# Nanobody substitutions against a Metakinetoplastina peptidylprolyl isomerase

Target peptidylprolyl isomerase: MSRNDCVMMDKIIEGDGKTIPRQGSIVTLDYVGYLPDGRKFDSTIERGKPFVFRVGCGEVIKGWDEGIVQMSKGERSRLTMPPSLAFGSTGFPGIIPPNTVIVFEVTLLDVV

Starting nanobody, numbered sequentially: DVQLVESGGGLVQPGGSLRLSCAASGFISRIRVVSWFRQAPGKEREFIGAIAWKSSTPYYAVSEKGRFTISRDNSKNTLYLQMNSLRPEDTAVYYCAARLFLVGVPSAGLADYWGQGTLVTVSS

The predicted pose of the binder on its target:
């Protein structure tokens, strides 16, 4: 049943290589999320504020908890994730279809 | 800022119905998702369901058994929770919550804004 799914990471801008989140770190991000057809479905830029959460604690989709711990402060990366690490077979009605691959461009702004 | 105000709570007999409202004001153009939660005395807060701010299609907790319906009024920036066939175990403070971002897990209770809650008491 379970596939060995992982987040595909493509670095766009290097981070500091030193300040790396651990489970329980509080992280501050900018991001844009894309559907496979290129439509944006979510964005910190359009909302006018960064996103803050505690990583590795199930507060966000699994692909974020798994991918963001691989980034360093200042890094901008593209994270491509299968539905099992994103919105799954449910999706989010009205916004994310079932079983949809999701792409994020994420900038890690701060780690506490 | 976004402000959320719940209303419609009160005392109801078992088998009765109530409709709760969540009125949103302030910078509401930034809202992506609005959710209903409840917290019974001595219990952890429980996710009921959510709806994308501009959608007519709600999403419910896996444990939800179809007695509750989430809807919204496009013209009034208001979401509703219609509760039917109420039982004493539905007694709780009911909260509306708003998220500005979609990536939060609905059931995790990660929200940018919370209302103050409205008490529903179901008493036999």
């Amino acid at each position: 049943m379970s596939r060995n799914d992982c987040v595909m990471m493509d670095k766009i801008i290097e981070g500091d290589g030193k300040t790396i989140p651990r489970q329980g770190s509080i992280v501050t991000l900018d991001y844009v999320g894309y559907l496979p057809d290129g439509r944006k479905f979510d964005s910190t830029i359009e909302r006018g504020k960064p996103f803050v959460f505690r990583v590795g604690c199930g507060e966000v989709i699994k692909g974020w908890d798994e991918g963001i711990v691989q980034m360093s402060k200042g890094e901008r990366s593209r994270l491509t994730m299968p539905p099992s690490l994103a919105f799954g077979s449910t999706g989010f009605p009205g916004i994310i279809p079932p079983n949809t691959v999701i792409v994020f461009e994420v900038t890690l702004l701060d780690v506490v | 800022d976004v402000q959320l105000v719940e209303s419609g709570g009160g005392l109801v007999q078992p088998g009765g119905s109530l409709r709760l409202s969540c009125a949103a004001s302030g910078f509401i153009s930034r809202i992506r998702v609005v959710s209903w939660f409840r917290q019974a005395p001595g219990k952890e807060r429980e996710f009921i369901g959510a709806i994308a701010w501009k959608s007519s299609t709600p999403y419910y907790a896996v444990s939800e058994k179809g007695r509750f319906t989430i809807s919204r009024d496009n013209s009034k920036n208001t979401l509703y929770l219609q509760m039917n066939s109420l039982r004493p175990e539905d007694t709780a403070v009911y909260y509306c919550a708003a998220r500005l971002f979609l990536v939060g897990v609905p059931s995790a209770g990660l929200a940018d804004y919370w209302g103050q809650g409205t008490l529903v008491t179901v008493s036999s």

All structures and binding effects here are computed predictions, not laboratory measurements.

## Trial 1

Does Tyr113→Glu leave the target bound more firmly than the starting design does? No, less firmly, by prediction, so the start remains the incumbent.

The CDR3 tyrosine has no steady contact, and glutamate only grazes target Lys49. Binder Asp112 loses its salt bridge to that lysine and binder Tyr59 leaves target Thr90, which may explain the cost.

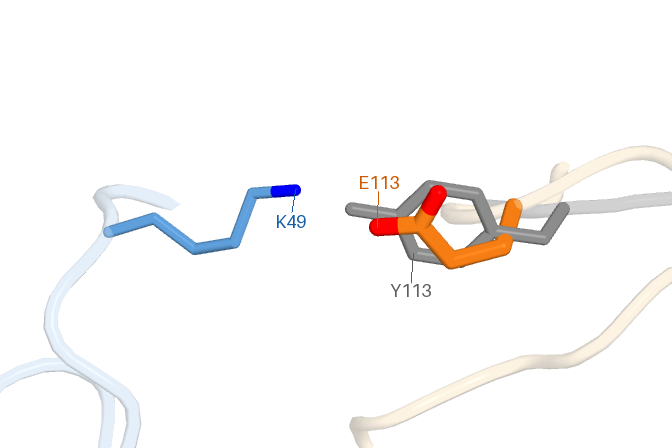
Tyr113→Glu near target Lys49, with the old side chain gray, the new one orange and the target blue. These views use one predicted model apiece and draw its polar contacts as dashes; the text follows the consensus of the predictions, so the two can differ.

## Trial 2

Should Tyr59→Ile/Val103→Asp be considered a downgrade from the incumbent? Yes, a predicted downgrade.

In CDR3, Val103 fills an aromatic pocket of target Tyr31, Phe51, Trp64 and Phe104. Aspartate gains a salt bridge to target Arg47 but loses the last two rings, suggesting that charge suits the pocket poorly. CDR2 residue 59 also moves from target Thr90 to Phe92 and Pro93, so blame remains uncertain.

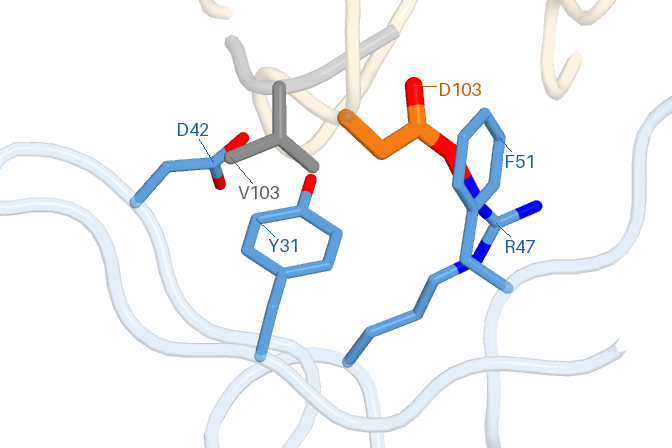
Val103→Asp near target Tyr31, Asp42, Arg47 and Phe51, with the old binder overlaid on the new pose.

## Trial 3

What does Val34→Met/Ser56→Asp/Pro106→Gly do to target engagement? Stronger engagement is predicted, and all three substitutions carry forward.

None of the new residues contacts the target steadily, and Pro106 only brushed target Phe92. Binder Ala50 and Tyr59 now meet that ring and binder Arg32 reaches target Ile95, though some polar contacts disappear. Glycine may let CDR3 resettle, but no substitution is isolated.

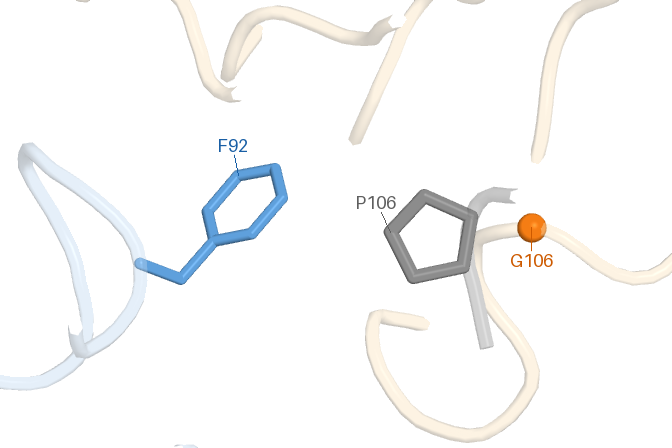
Pro106→Gly beside target Phe92.

## Trial 4

How would binding shift if the binder took on Phe101→Trp? It is predicted to weaken sharply.

This CDR3 phenylalanine lies against target Asp42, Thr44, Arg47, Lys49 and Phe51. Tryptophan keeps all but Asp42, while binder Ser107 loses its hydrogen bond to target Glu59. The larger ring may displace the loop.

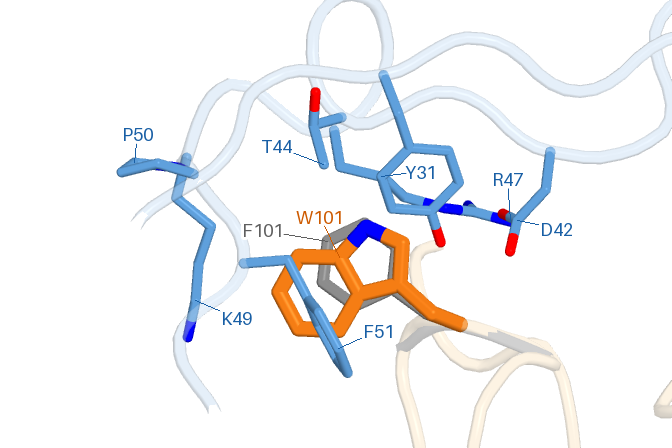
Phe101→Trp among target Asp42, Thr44, Arg47, Lys49 and Phe51.

## Trial 5

Is the target held more firmly with Leu100→Gln/Val103→Lys? No, far less firmly, the prediction says.

In the incumbent, the Leu100 backbone hydrogen-bonds to target Arg47 and Val103 occupies the aromatic pocket. The variant cannot be placed reliably. Burying lysine's charge is a plausible cause, although glutamine may contribute.

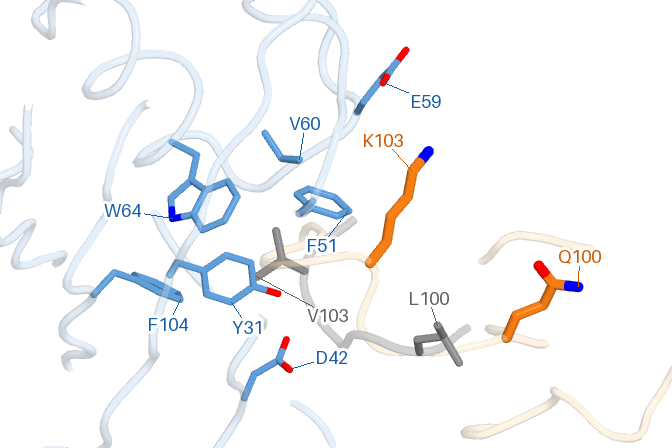
Leu100→Gln/Val103→Lys with target Tyr31, Phe51, Trp64 and Phe104.

## Trial 6

Is Leu102→Arg a downgrade from the incumbent? Yes, a large predicted one.

Leu102 in CDR3 nestles among target Phe41, Phe87, Phe92, Ile95 and Ile96, its backbone hydrogen-bonded to Asp42. With arginine, no dependable binding arrangement emerges. A long, charged side chain probably cannot settle into such oily surroundings.

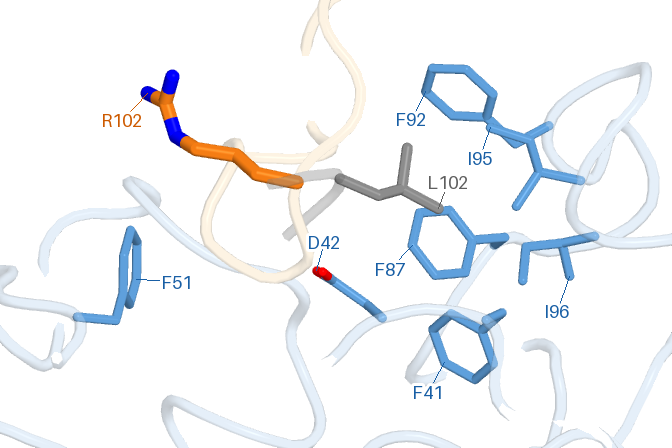
Leu102→Arg with target Phe41, Phe87, Phe92, Ile95 and Ile96.

## Trial 7

What consequence would you predict for Ser107→Asp? Weaker engagement is expected.

The CDR3 serine hydrogen-bonds to the backbone of target Glu59. Aspartate still touches that glutamate but gives up the bond and brings two negative charges together, both likely costs.

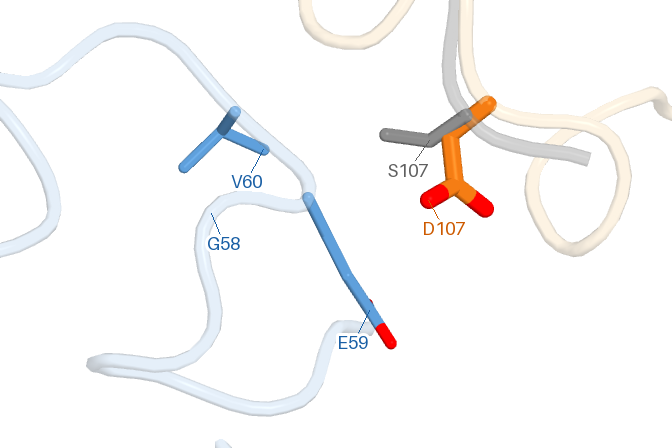
Ser107→Asp beside target Gly58, Glu59 and Val60.

## Trial 8

How would binding respond to Arg30→Ser/Thr57→Ile/Arg99→Gly? It is predicted to hold about level, and the incumbent stays.

Residue 30 in CDR1 loses its backbone hydrogen bond to target Arg47. Isoleucine in CDR2 rests on target Pro93 as threonine did, and glycine in CDR3 drops a faint contact with target Phe51. These positions seem tolerant, unless opposing effects cancel.

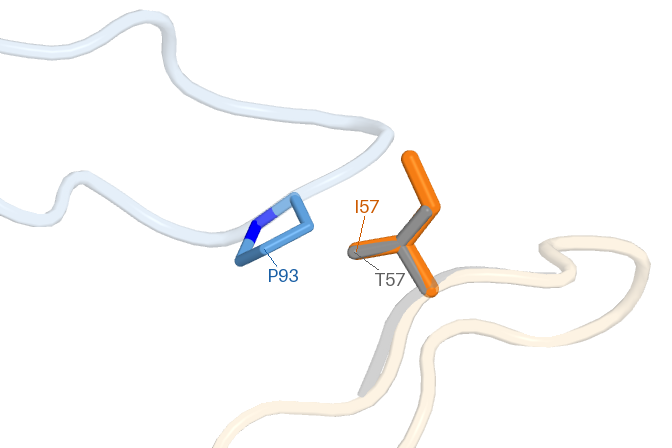
Thr57→Ile beside target Pro93.

## Trial 9

Does Arg32→Phe/Leu100→Trp bind the target more firmly than the incumbent? No, about as firmly in the model, and neither substitution is kept.

Phenylalanine in CDR1 trades a hydrogen bond to the backbone of target Phe41 for packing and removes a positive charge near target Arg47. Tryptophan leans on that arginine, but residue 100 loses its backbone bond to it. Gains and losses may balance.

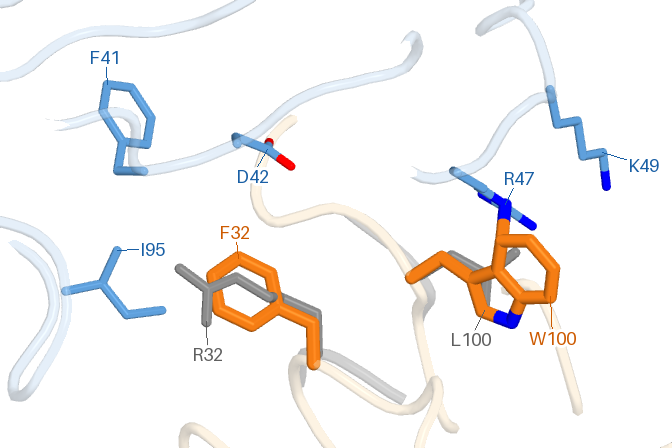
Arg32→Phe/Leu100→Trp near target Phe41, Arg47 and Ile95.

## Trial 10

Should we count Tyr59→Leu/Val103→Ala as a downgrade? Yes, a computed downgrade.

Leucine retains tyrosine's target partners, Thr90, Phe92 and Pro93. Alanine no longer reaches target Val60 or Phe104, so an underfilled pocket is the likelier cause, though the two changes are not separated.

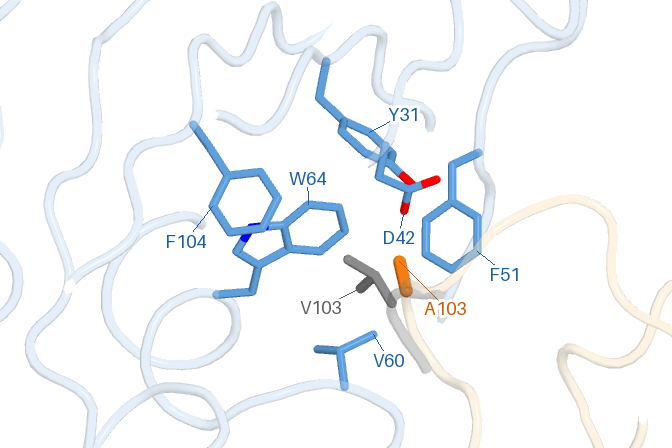
Val103→Ala among target Tyr31, Phe51, Val60, Trp64 and Phe104.

## Trial 11

What happens to engagement with Arg99→Met/Leu102→Lys/Ser107→Lys? Much weaker engagement is predicted.

These replace a glancing contact with target Phe51, leucine's hydrophobic packing and serine's bond to target Glu59. The new complex is too uncertain to read. Charge at binder position 102 is the leading suspect, since arginine alone there fares similarly.

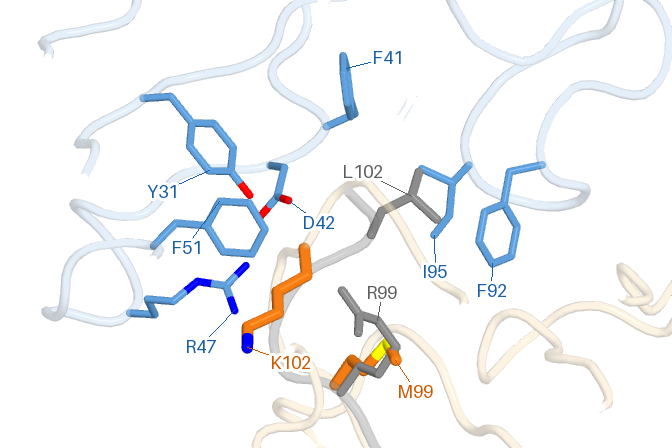
Arg99→Met/Leu102→Lys with target Phe41, Phe51, Phe92 and Ile95.

## Trial 12

How would binding shift with Leu110→Val? It is expected to weaken greatly.

This CDR3 leucine touches target Phe53 and Glu59, whereas the shorter valine reaches only Glu59. Binder Val103 also leaves target Val60, and binder Ser107 loses its hydrogen bond. Leucine's reach and shape may brace the loop.

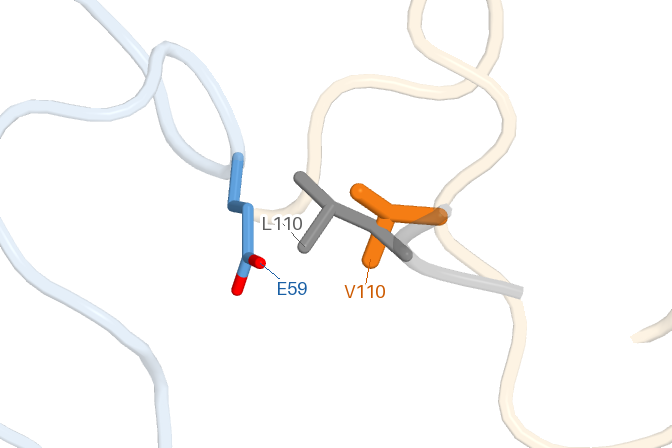
Leu110→Val beside target Glu59, with the old binder overlaid on the new pose.

## Trial 13

Does Ser55→Tyr/Phe101→Tyr give a firmer hold? No, the predicted hold is about the same, and the incumbent stands.

In CDR2, Tyr55 rests against target Gly94, which serine only skimmed. Binder Tyr101 hydrogen-bonds to the backbone of target Lys49 but loses packing on it and on Asp42. New contacts need not bring a net gain.

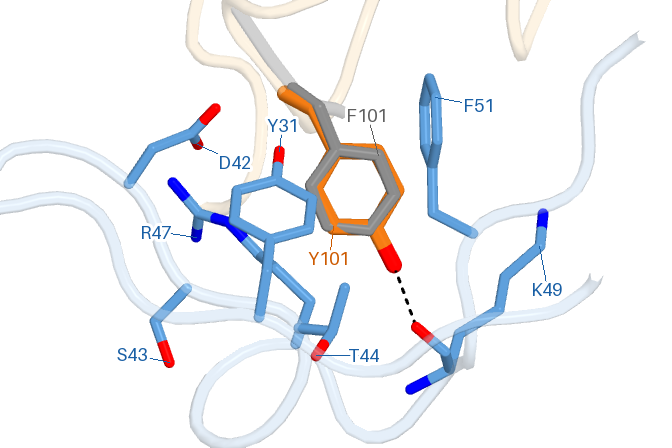
Phe101→Tyr among target Thr44, Arg47, Lys49 and Phe51.

## Trial 14

Would Val105→Tyr/Leu110→Tyr be a downgrade? Yes, a severe one by prediction.

In CDR3, Tyr105 adds target Phe87 to valine's contact with Phe92, while binder Tyr110 swaps target Phe53 for Phe51. Two bulky rings may distort the fit. Losing Phe53 echoes Leu110→Val, but either substitution could be responsible.

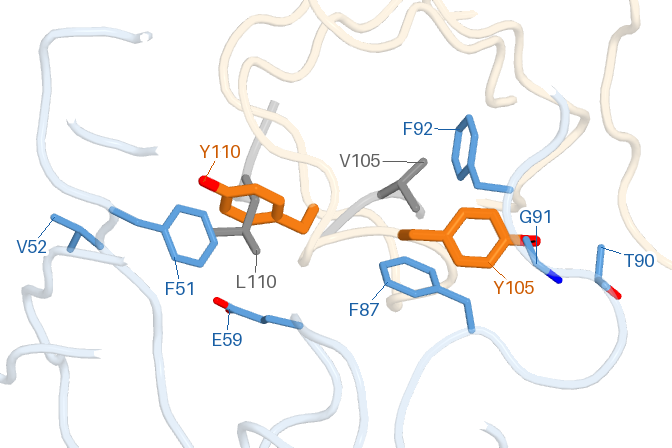
Val105→Tyr/Leu110→Tyr near target Phe51, Glu59, Phe87 and Phe92.

## Trial 15

What follows for engagement from Pro58→Tyr/Phe101→Ile? Essentially no change is predicted, and neither is retained.

Residue 58 in CDR2 loses a marginal contact with target Pro93. Isoleucine keeps target Asp42, Arg47 and Phe51, gaining Tyr31 but dropping Thr44 and Lys49. Binder position 101 apparently does not need a ring.

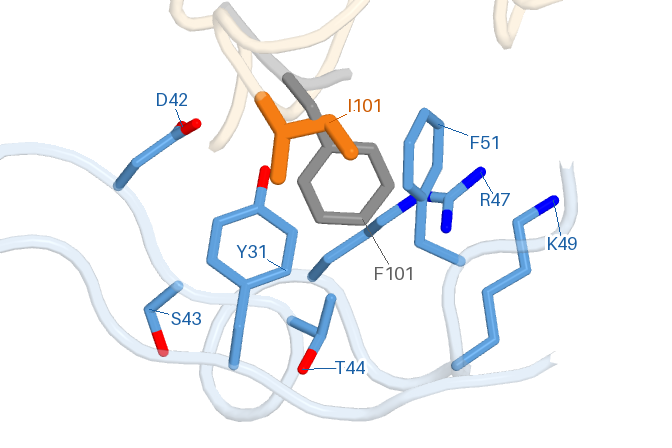
Phe101→Ile among target Tyr31, Asp42, Arg47 and Phe51.

## Trial 16

How would binding change with Phe101→Gly/Gly109→Arg? It is predicted to strengthen, making this the incumbent.

Glycine surrenders nearly all of phenylalanine's packing. CDR3 position 109, previously without steady contact, forms a salt bridge with target Glu59 despite lying near target Arg54. The bridge, reduced crowding at 101, or both could explain the gain.

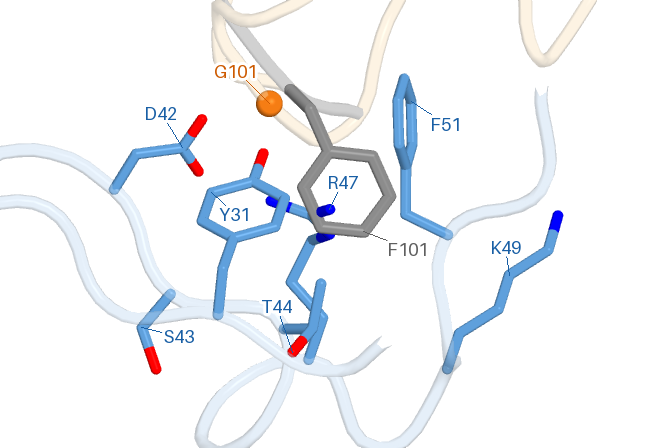
Phe101→Gly near target Asp42, Thr44, Arg47 and Phe51.

## Trial 17

Does Arg99→Asn leave the target bound more firmly? Yes, more firmly in the model, and it carries forward.

Arginine only grazed target Phe51, and asparagine has no steady contact, but binder Asp112 gains a salt bridge to target Arg47. Removing the binder's arginine may free that aspartate. Glycine here brought no net gain in trial 8, so the replacement or its context may matter.

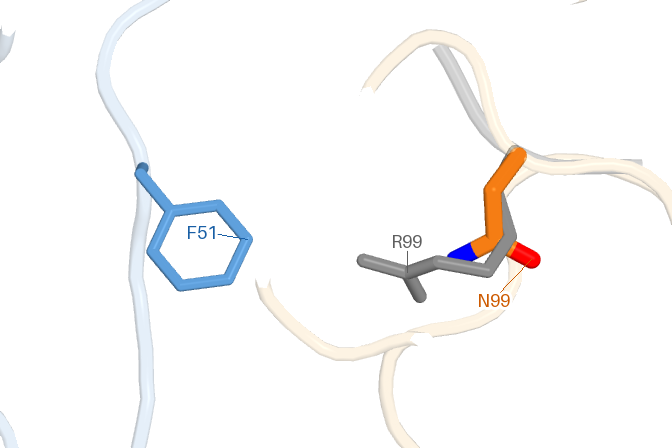
Arg99→Asn near target Phe51.

## Trial 18

Is Val103→Glu a downgrade from the incumbent? Yes, a predicted downgrade.

Glutamate keeps target Tyr31, Phe51 and Trp64 and adds Ile61, but loses Val60, Phe104 and valine's backbone bonds to Asp42 and Arg47. Once again, the pocket seems to disfavor charge.

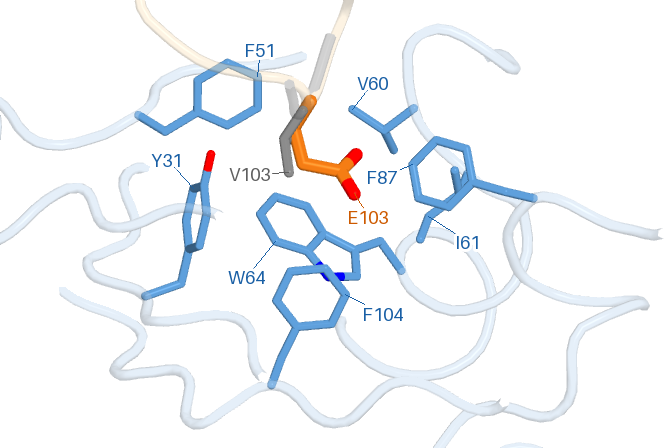
Val103→Glu among target Tyr31, Phe51, Val60, Trp64 and Phe104.

## What the predictions favor

The best design comes from trial 17 and carries Val34→Met/Ser56→Asp/Arg99→Asn/Phe101→Gly/Pro106→Gly/Gly109→Arg. It is predicted to bind far better than the start, with a confidently modelled interface.

Final nanobody: DVQLVESGGGLVQPGGSLRLSCAASGFISRIRVMSWFRQAPGKEREFIGAIAWKSDTPYYAVSEKGRFTISRDNSKNTLYLQMNSLRPEDTAVYYCAANLGLVGVGSARLADYWGQGTLVTVSS

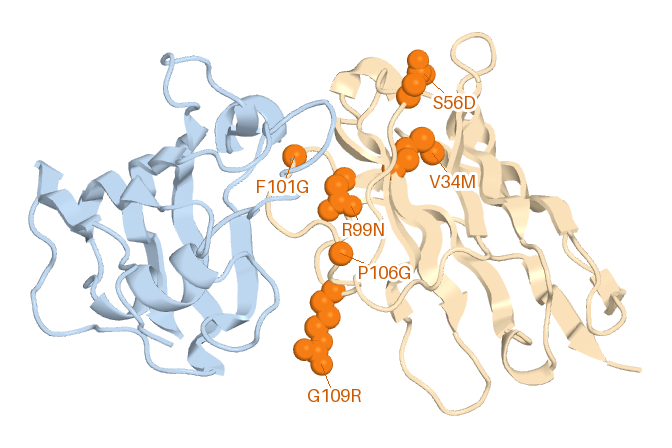
The final complex, with the target pale blue, the binder pale orange and side chains that differ from the start as orange spheres.

The predictions favor well-fitted hydrophobic side chains in CDR3: Leu102 among target Phe41, Phe87 and Phe92, Val103 in the aromatic pocket, and Leu110 against target Phe53. Around them, they favor complementary polar groups, with binder Ser107 and Arg109 meeting target Glu59, and binder Asp112 meeting target Arg47 and Lys49. CDR2 adds packing along the target's Thr90–Ile95 loop.

Binder position 99 does better as asparagine than arginine, and 101 can be as small as glycine, at least alongside Arg109. The predictions argue against charge at binder positions 102 and 103, acids at 107 and 113, tryptophan at 101 and valine at 110. Less certainly, they disfavor shrinking 103 or placing tyrosines at both 105 and 110.